The target was cell shape determination protein CcmA from Sphingomonas, possibly a single domain of it.

Target sequence: MENIAGIINESVVVDHDTDLGGIVNGNVTVNPGCLLRLGGIVGGDVILQPGARLHMTGILNGRVVHV

Starting binder: MNERELNEAAGDALLNIFVEVLANGGVVTEEVVKRAFKREVEKNGWSREDELKIAEIVASGARQSKMERLRMIADIMEKVVKELQ

All structures and effects described here were computed from models of the binding interface, not measured.

The first mutant combined A10S and L70W. Binder Ala10, in helix 1, had only grazed target Ile7, while Leu70, in helix 4, had rested against target Ile41. The pair ranked far lower than the starting design, which remained the current lead. No reliable complex emerged. The bulky indole may have crowded Ile41, but its effect could not be separated from the serine's.

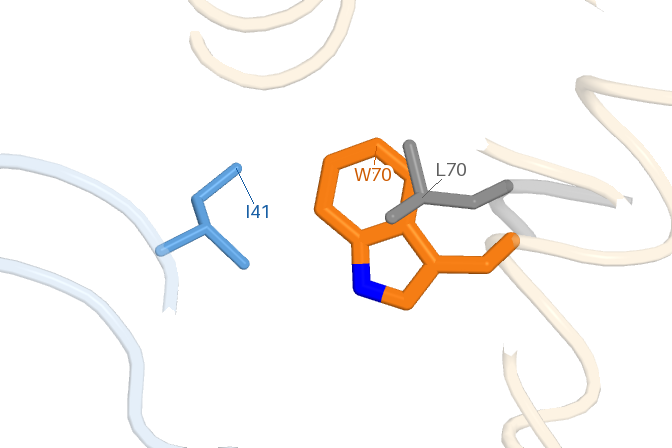
L70W beside target Ile41, with the old side chain in gray, the new one in orange and target residues in blue. Throughout, dashed lines are the polar contacts of just the one model drawn; the text follows the consensus of the predictions, so the two can differ.

A10Y and G61S changed binder Ala10, at the edge of target Ile7, and Gly61 in helix 3, whose backbone had hydrogen-bonded to target Asn25. This mutant underperformed badly in silico. Its placement was uncertain, and since both substitutions added bulk, either could have obstructed a close approach.

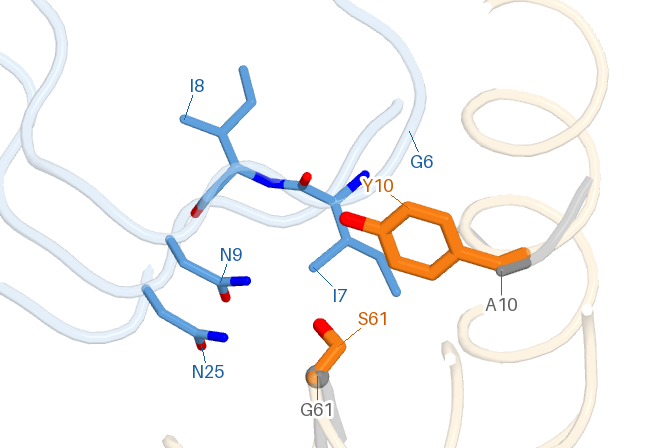
G61S and A10Y laid onto the earlier design's pose, with target Gly6, Ile7, Ile8, Asn9 and Asn25.

N7H came with Q64M. Binder Asn7, in helix 1, had formed a hydrogen bond to the backbone of target Ile7, and Gln64, in helix 3, had lain against target Asn9. Predicted affinity decreased sharply. The model gave no dependable binding arrangement. Both substitutions removed an amide near polar target groups, a plausible cost that could not be assigned to either alone.

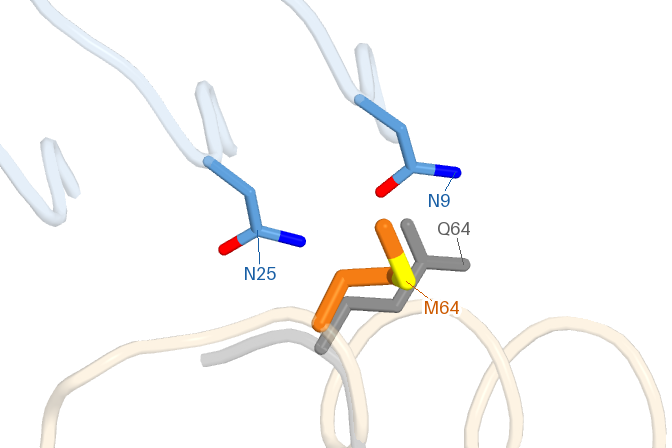
Q64M with target Asn9 and Asn25.

N7W and A10L altered the two binder residues facing target Ile7, the hydrogen-bonding Asn7 and the lightly touching Ala10. The combination was predicted to be very harmful. The binder found no convincing position, perhaps because two larger, hydrophobic side chains could neither fit there nor preserve the backbone hydrogen bond.

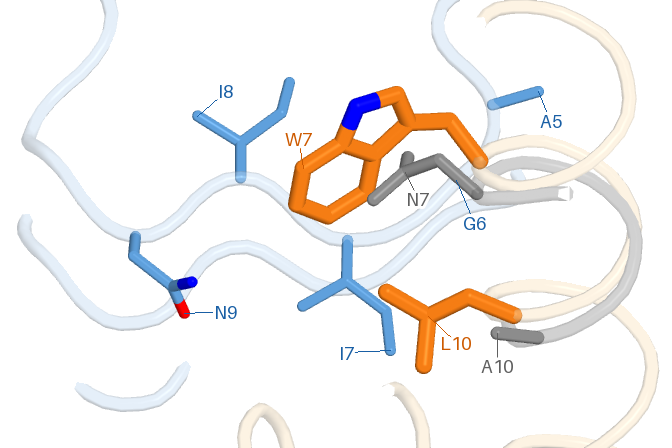
N7W and A10L laid onto the earlier design's pose, with target Ala5 through Asn9.

L14A was paired with G61A. Binder Leu14, in helix 1, had packed against target Ile23, and the Gly61 backbone had bonded to target Asn25. The mutant fell far below the current lead in rank. With no trustworthy structure to inspect, lost hydrophobic contact and crowding by the new methyl group at position 61 both remained possible causes.

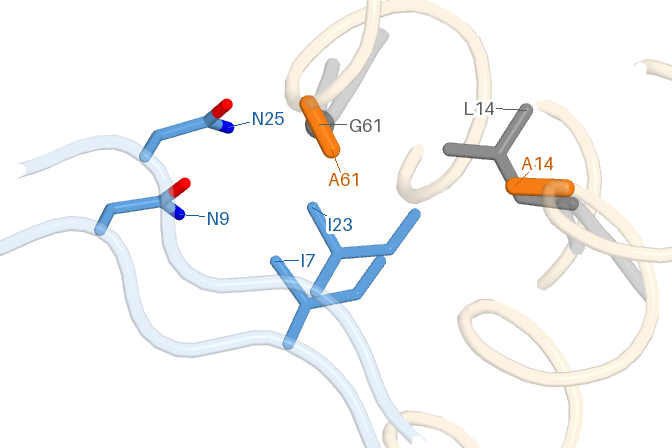
G61A and L14A with target Ile7, Asn9, Ile23 and Asn25.

L15I and V27E replaced binder Leu15, which had met target Ile41 from helix 1, and Val27, a loop residue with no consistent target contact. Together they underperformed in silico. Ile15 reached both Ile23 and Ile41 of the target, while Glu27 made no lasting contact, so the contacts did not explain the decline. Isoleucine's weaker helix preference or the new charge may have contributed.

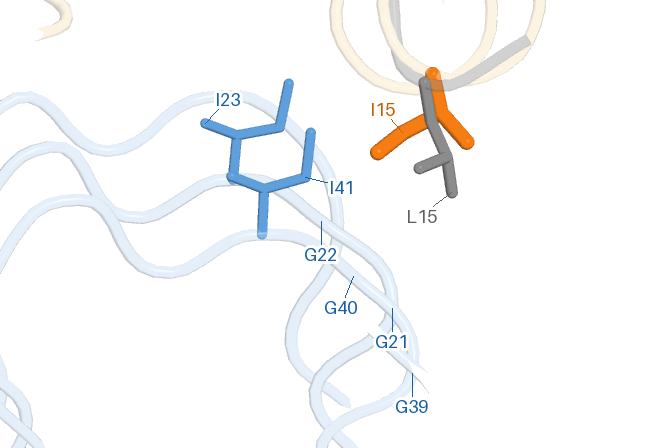
L15I with target Gly21, Gly22, Ile23, Gly39, Gly40 and Ile41.

G61N gave a side chain to the binder glycine whose backbone had bonded to target Asn25. It was predicted to be strongly harmful. No credible complex formed in the model. This single substitution suggested that helix 3 passed too close to the target to leave room for a side chain, which also fitted the mutants containing serine or alanine here.

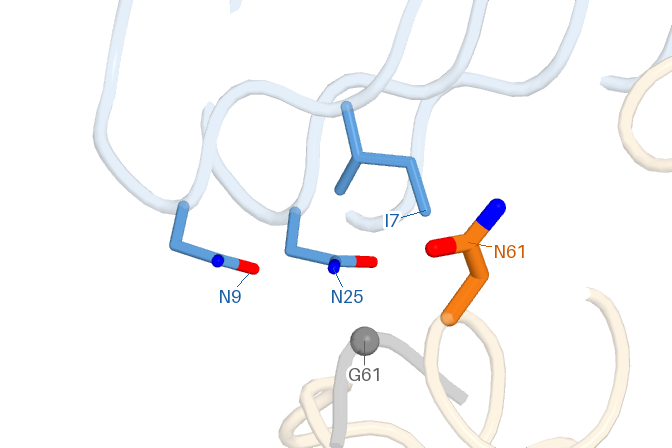
G61N with target Ile7, Asn9 and Asn25.

Q64N shortened binder Gln64, which had leaned on target Asn9, by one methylene. Predicted affinity increased, and this mutant became the current lead. Asn64 kept the packing and added a hydrogen bond to Asn9. The shorter, less flexible side chain probably held its amide in a better position to meet the target's.

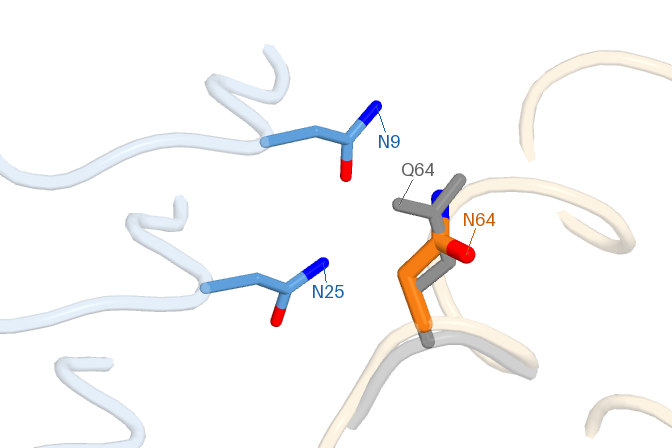
Q64N with target Asn9 and Asn25.

L14D put a carboxylate in place of binder Leu14, the partner of target Ile23. The mutant ranked much lower than the current lead. Asp14 still lay against Ile23, but contact alone was evidently insufficient. Burying a charge beside a hydrocarbon side chain likely cost it favorable interactions with water and offered little in return.

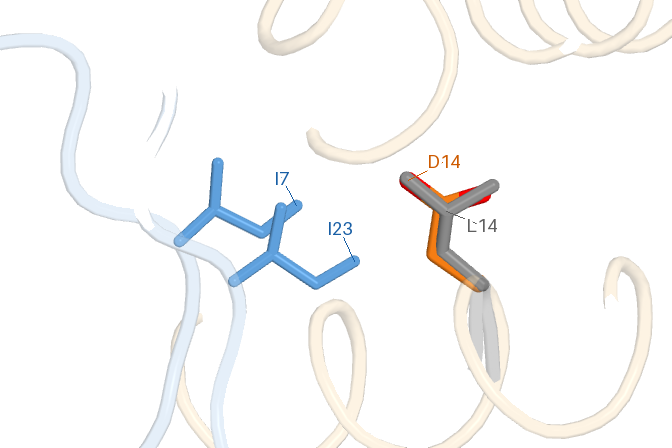
L14D with target Ile7 and Ile23.

N7A and F18D changed both ends of the contacting stretch of helix 1. In the current lead, binder Asn7 had packed against target Gly6 and bonded to the Ile7 backbone, while Phe18 had covered target Ile41 and Ile59. Predicted affinity dropped steeply. The binding geometry was unresolved. Losing the hydrogen bond, bringing a charge to the isoleucines, or both could have been responsible.

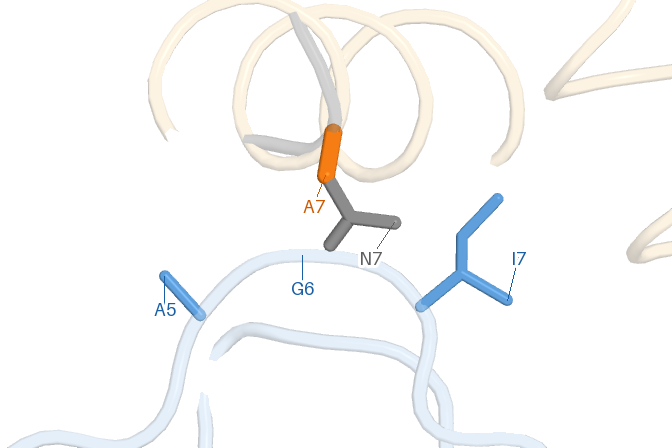
N7A laid onto the earlier design's pose, with target Ala5, Gly6 and Ile7.

F18I exchanged the binder ring that had spanned target Ile41 and Ile59 for a branched aliphatic group. This substitution was predicted to be harmful. Ile18 only brushed Ile41 and no longer reached Ile59, and new packing between binder Leu15 and target Ile23 did not make up for it. The position appeared to need reach and breadth as well as hydrophobicity.

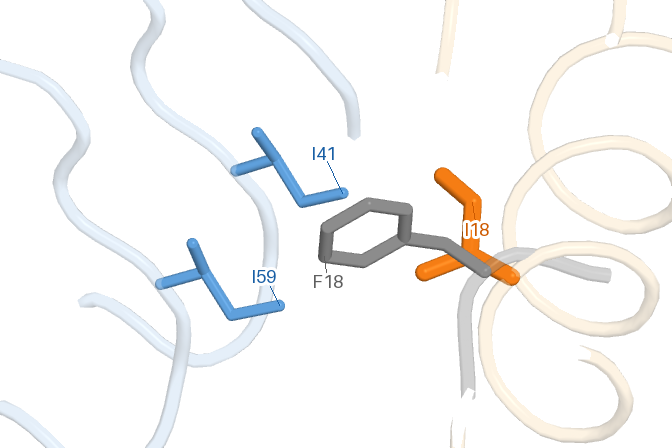
F18I with target Ile41 and Ile59.

M67Q replaced binder Met67, which had rested on target Asn61 from the loop between helices 3 and 4. The mutant underperformed by a wide margin in silico. It could not be placed reliably on the target. Glutamine is close to methionine in length, so the likelier problem was its polarity, even though the contacted residue was itself polar.

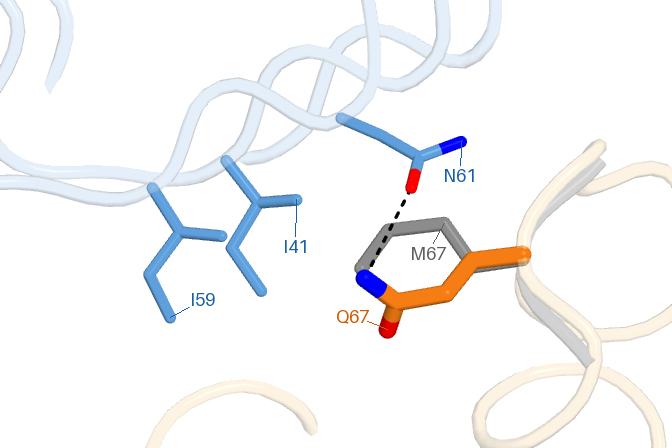
M67Q with target Ile41, Ile59 and Asn61.

S65H enlarged binder Ser65, in the same loop, which had made only glancing contact with target Asn25. The change was predicted to be severely harmful. No well-defined complex was obtained. The imidazole may have been too large for the space or disturbed the loop, so a light contact had not necessarily meant room to grow.

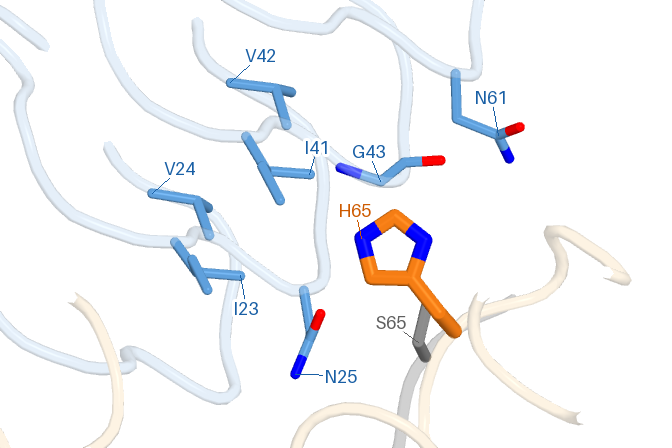
S65H with nearby target residues including Ile23, Asn25, Ile41 and Asn61.

N7K and N64Q replaced the binder asparagines that had hydrogen-bonded to the target's Ile7 backbone and to Asn9, respectively. This mutant ranked far lower. Its arrangement on the target was uncertain. Because the starting design had docked with Gln64, the long, charged Lys7 was the likelier source of most of the loss, although it was not tested alone.

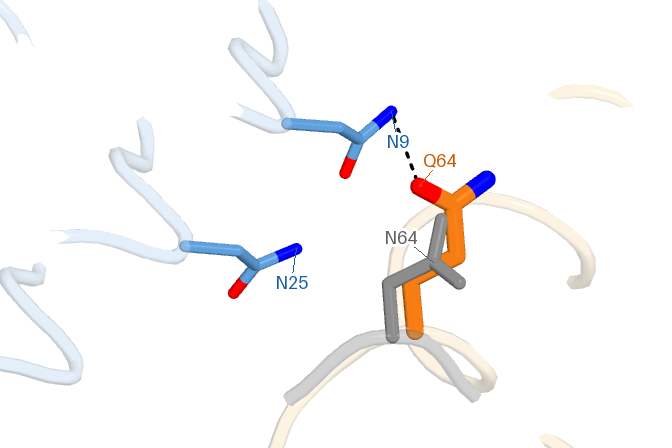
N64Q with target Asn9 and Asn25.

L15H substituted an imidazole for binder Leu15, which in the current lead had packed against target Gly40 and Ile41. The mutant outperformed its parent in silico and became the current lead, carrying Q64N with it. His15 retained both contacts and formed a hydrogen bond to the backbone of target Gly39. Glycines leave their backbone accessible, which probably suited a flat ring able to both pack and bond.

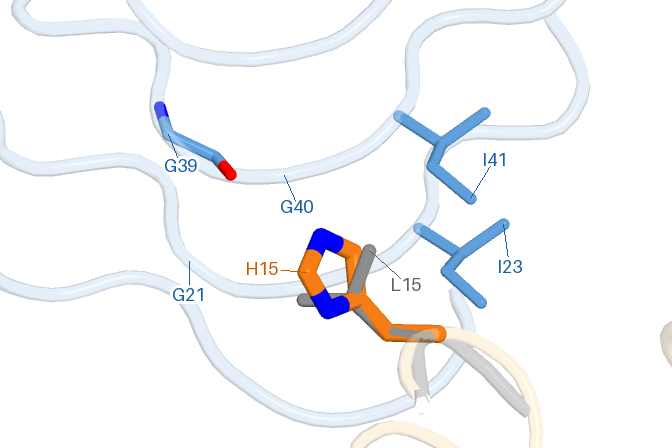
L15H with target Gly21, Ile23, Gly39, Gly40 and Ile41.

E8K reversed the charge of binder Glu8, which had touched target Ala5 from helix 1. The substitution was predicted to be harmless but brought no clear gain, and it was not kept. Lys8 lay against Ala5 too, suggesting that this contact was indifferent to the sign of the charge.

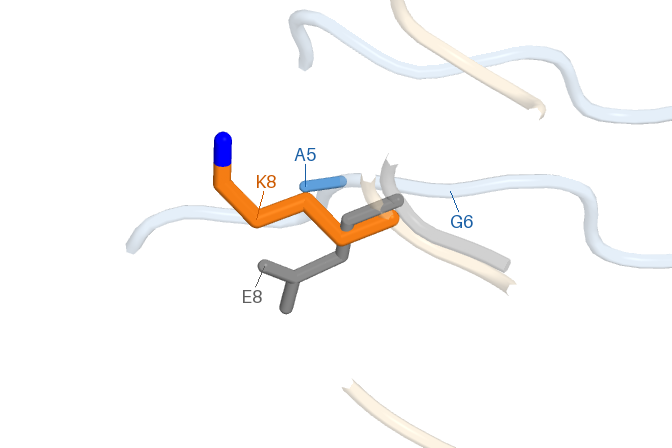
E8K with target Ala5 and Gly6.

N7E introduced an acid at binder Asn7, which had sat against target Gly6 and bonded to the Ile7 backbone. Predicted affinity decreased greatly. Glu7 merely skimmed those residues, the backbone hydrogen bond was gone, and binder Asn64 also lost its bond to target Asn9. Glutamate is longer and lacks an amide donor, so it probably could not reproduce the asparagine's fit. Every other mutant that replaced Asn7 had also fared poorly, but this one isolated the position.

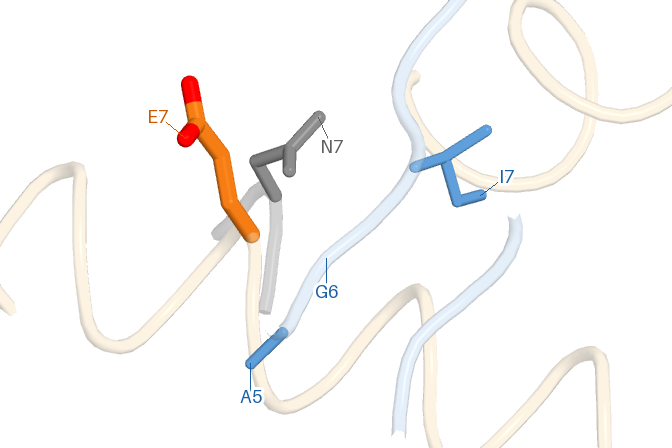
N7E with target Ala5, Gly6 and Ile7.

E8N made binder Glu8, the neighbor of target Ala5, shorter and neutral. The mutant ranked about level with the current lead, which was retained. Asn8 touched target Ala5 and Gly6 only faintly. Together with the lysine result, this implied that position 8 contributed little.

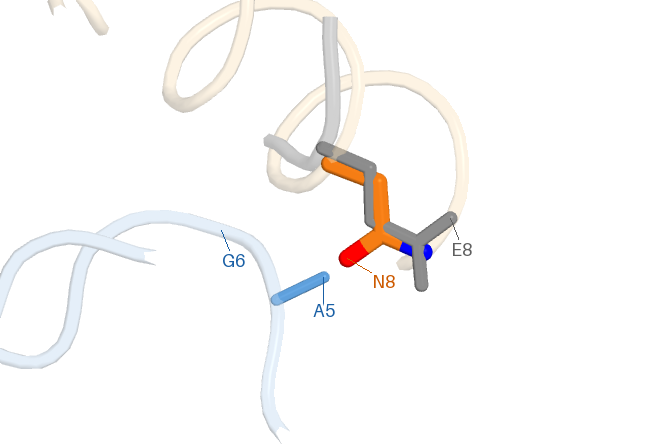
E8N with target Ala5 and Gly6.

L70M and I76V both lay in helix 4. Binder Leu70 by then only grazed target Ile41, and Ile76 had no persistent target contact. The pair was predicted to be helpful, and this mutant became the current lead. Met70 packed against Ile41, Val76 made no regular contact, and binder Asn64 lost its hydrogen bond to target Asn9. The longer, flexible methionine may have closed a gap, though neither substitution was tested separately.

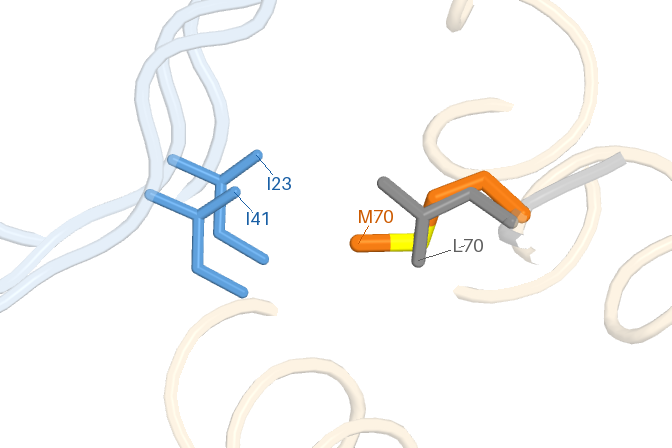
L70M with target Ile23 and Ile41.

That mutant was the best overall. It carried L15H, Q64N, L70M and I76V, ranked far higher than the starting design, and had a confidently predicted interface. His15 and Asn64 still packed against the target, but neither showed its earlier hydrogen bond, so those bonds were uncertain explanations for the final advantage.

Final binder: MNERELNEAAGDALHNIFVEVLANGGVVTEEVVKRAFKREVEKNGWSREDELKIAEIVASGARNSKMERMRMIADVMEKVVKELQ

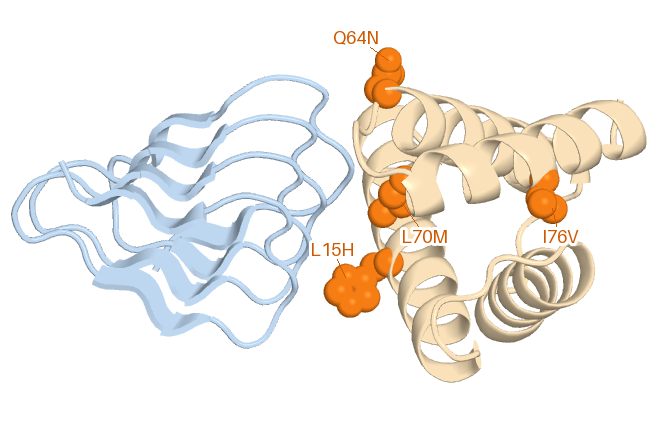
The whole final complex, with the target in pale blue, the binder in pale orange and side chains that differ from the start as orange spheres.

The predictions favored a binder that covered the target's loop isoleucines with well-fitted nonpolar groups: leucine at binder position 14 against Ile23, a broad aromatic ring at 18 across Ile41 and Ile59, and possibly the reach of methionine at 70 toward Ile41. Methionine was also preferred to glutamine at 67, against target Asn61. Near exposed backbone and amides, they favored compact polar side chains: asparagine at binder position 7 for the target's Ile7 backbone, histidine at 15 beside Gly40 and Ile41, and asparagine at 64 beside Asn9. Binder position 61 did best as glycine, with its backbone bonded to target Asn25, while position 8 tolerated negative, positive and neutral residues.

The predictions disfavored charge against the isoleucines, replacing binder Asn7, shrinking Phe18, and adding bulk at Gly61 or Ser65. Larger residues at binder position 10 and tryptophan at 70 were also suspect, though they appeared only in paired substitutions.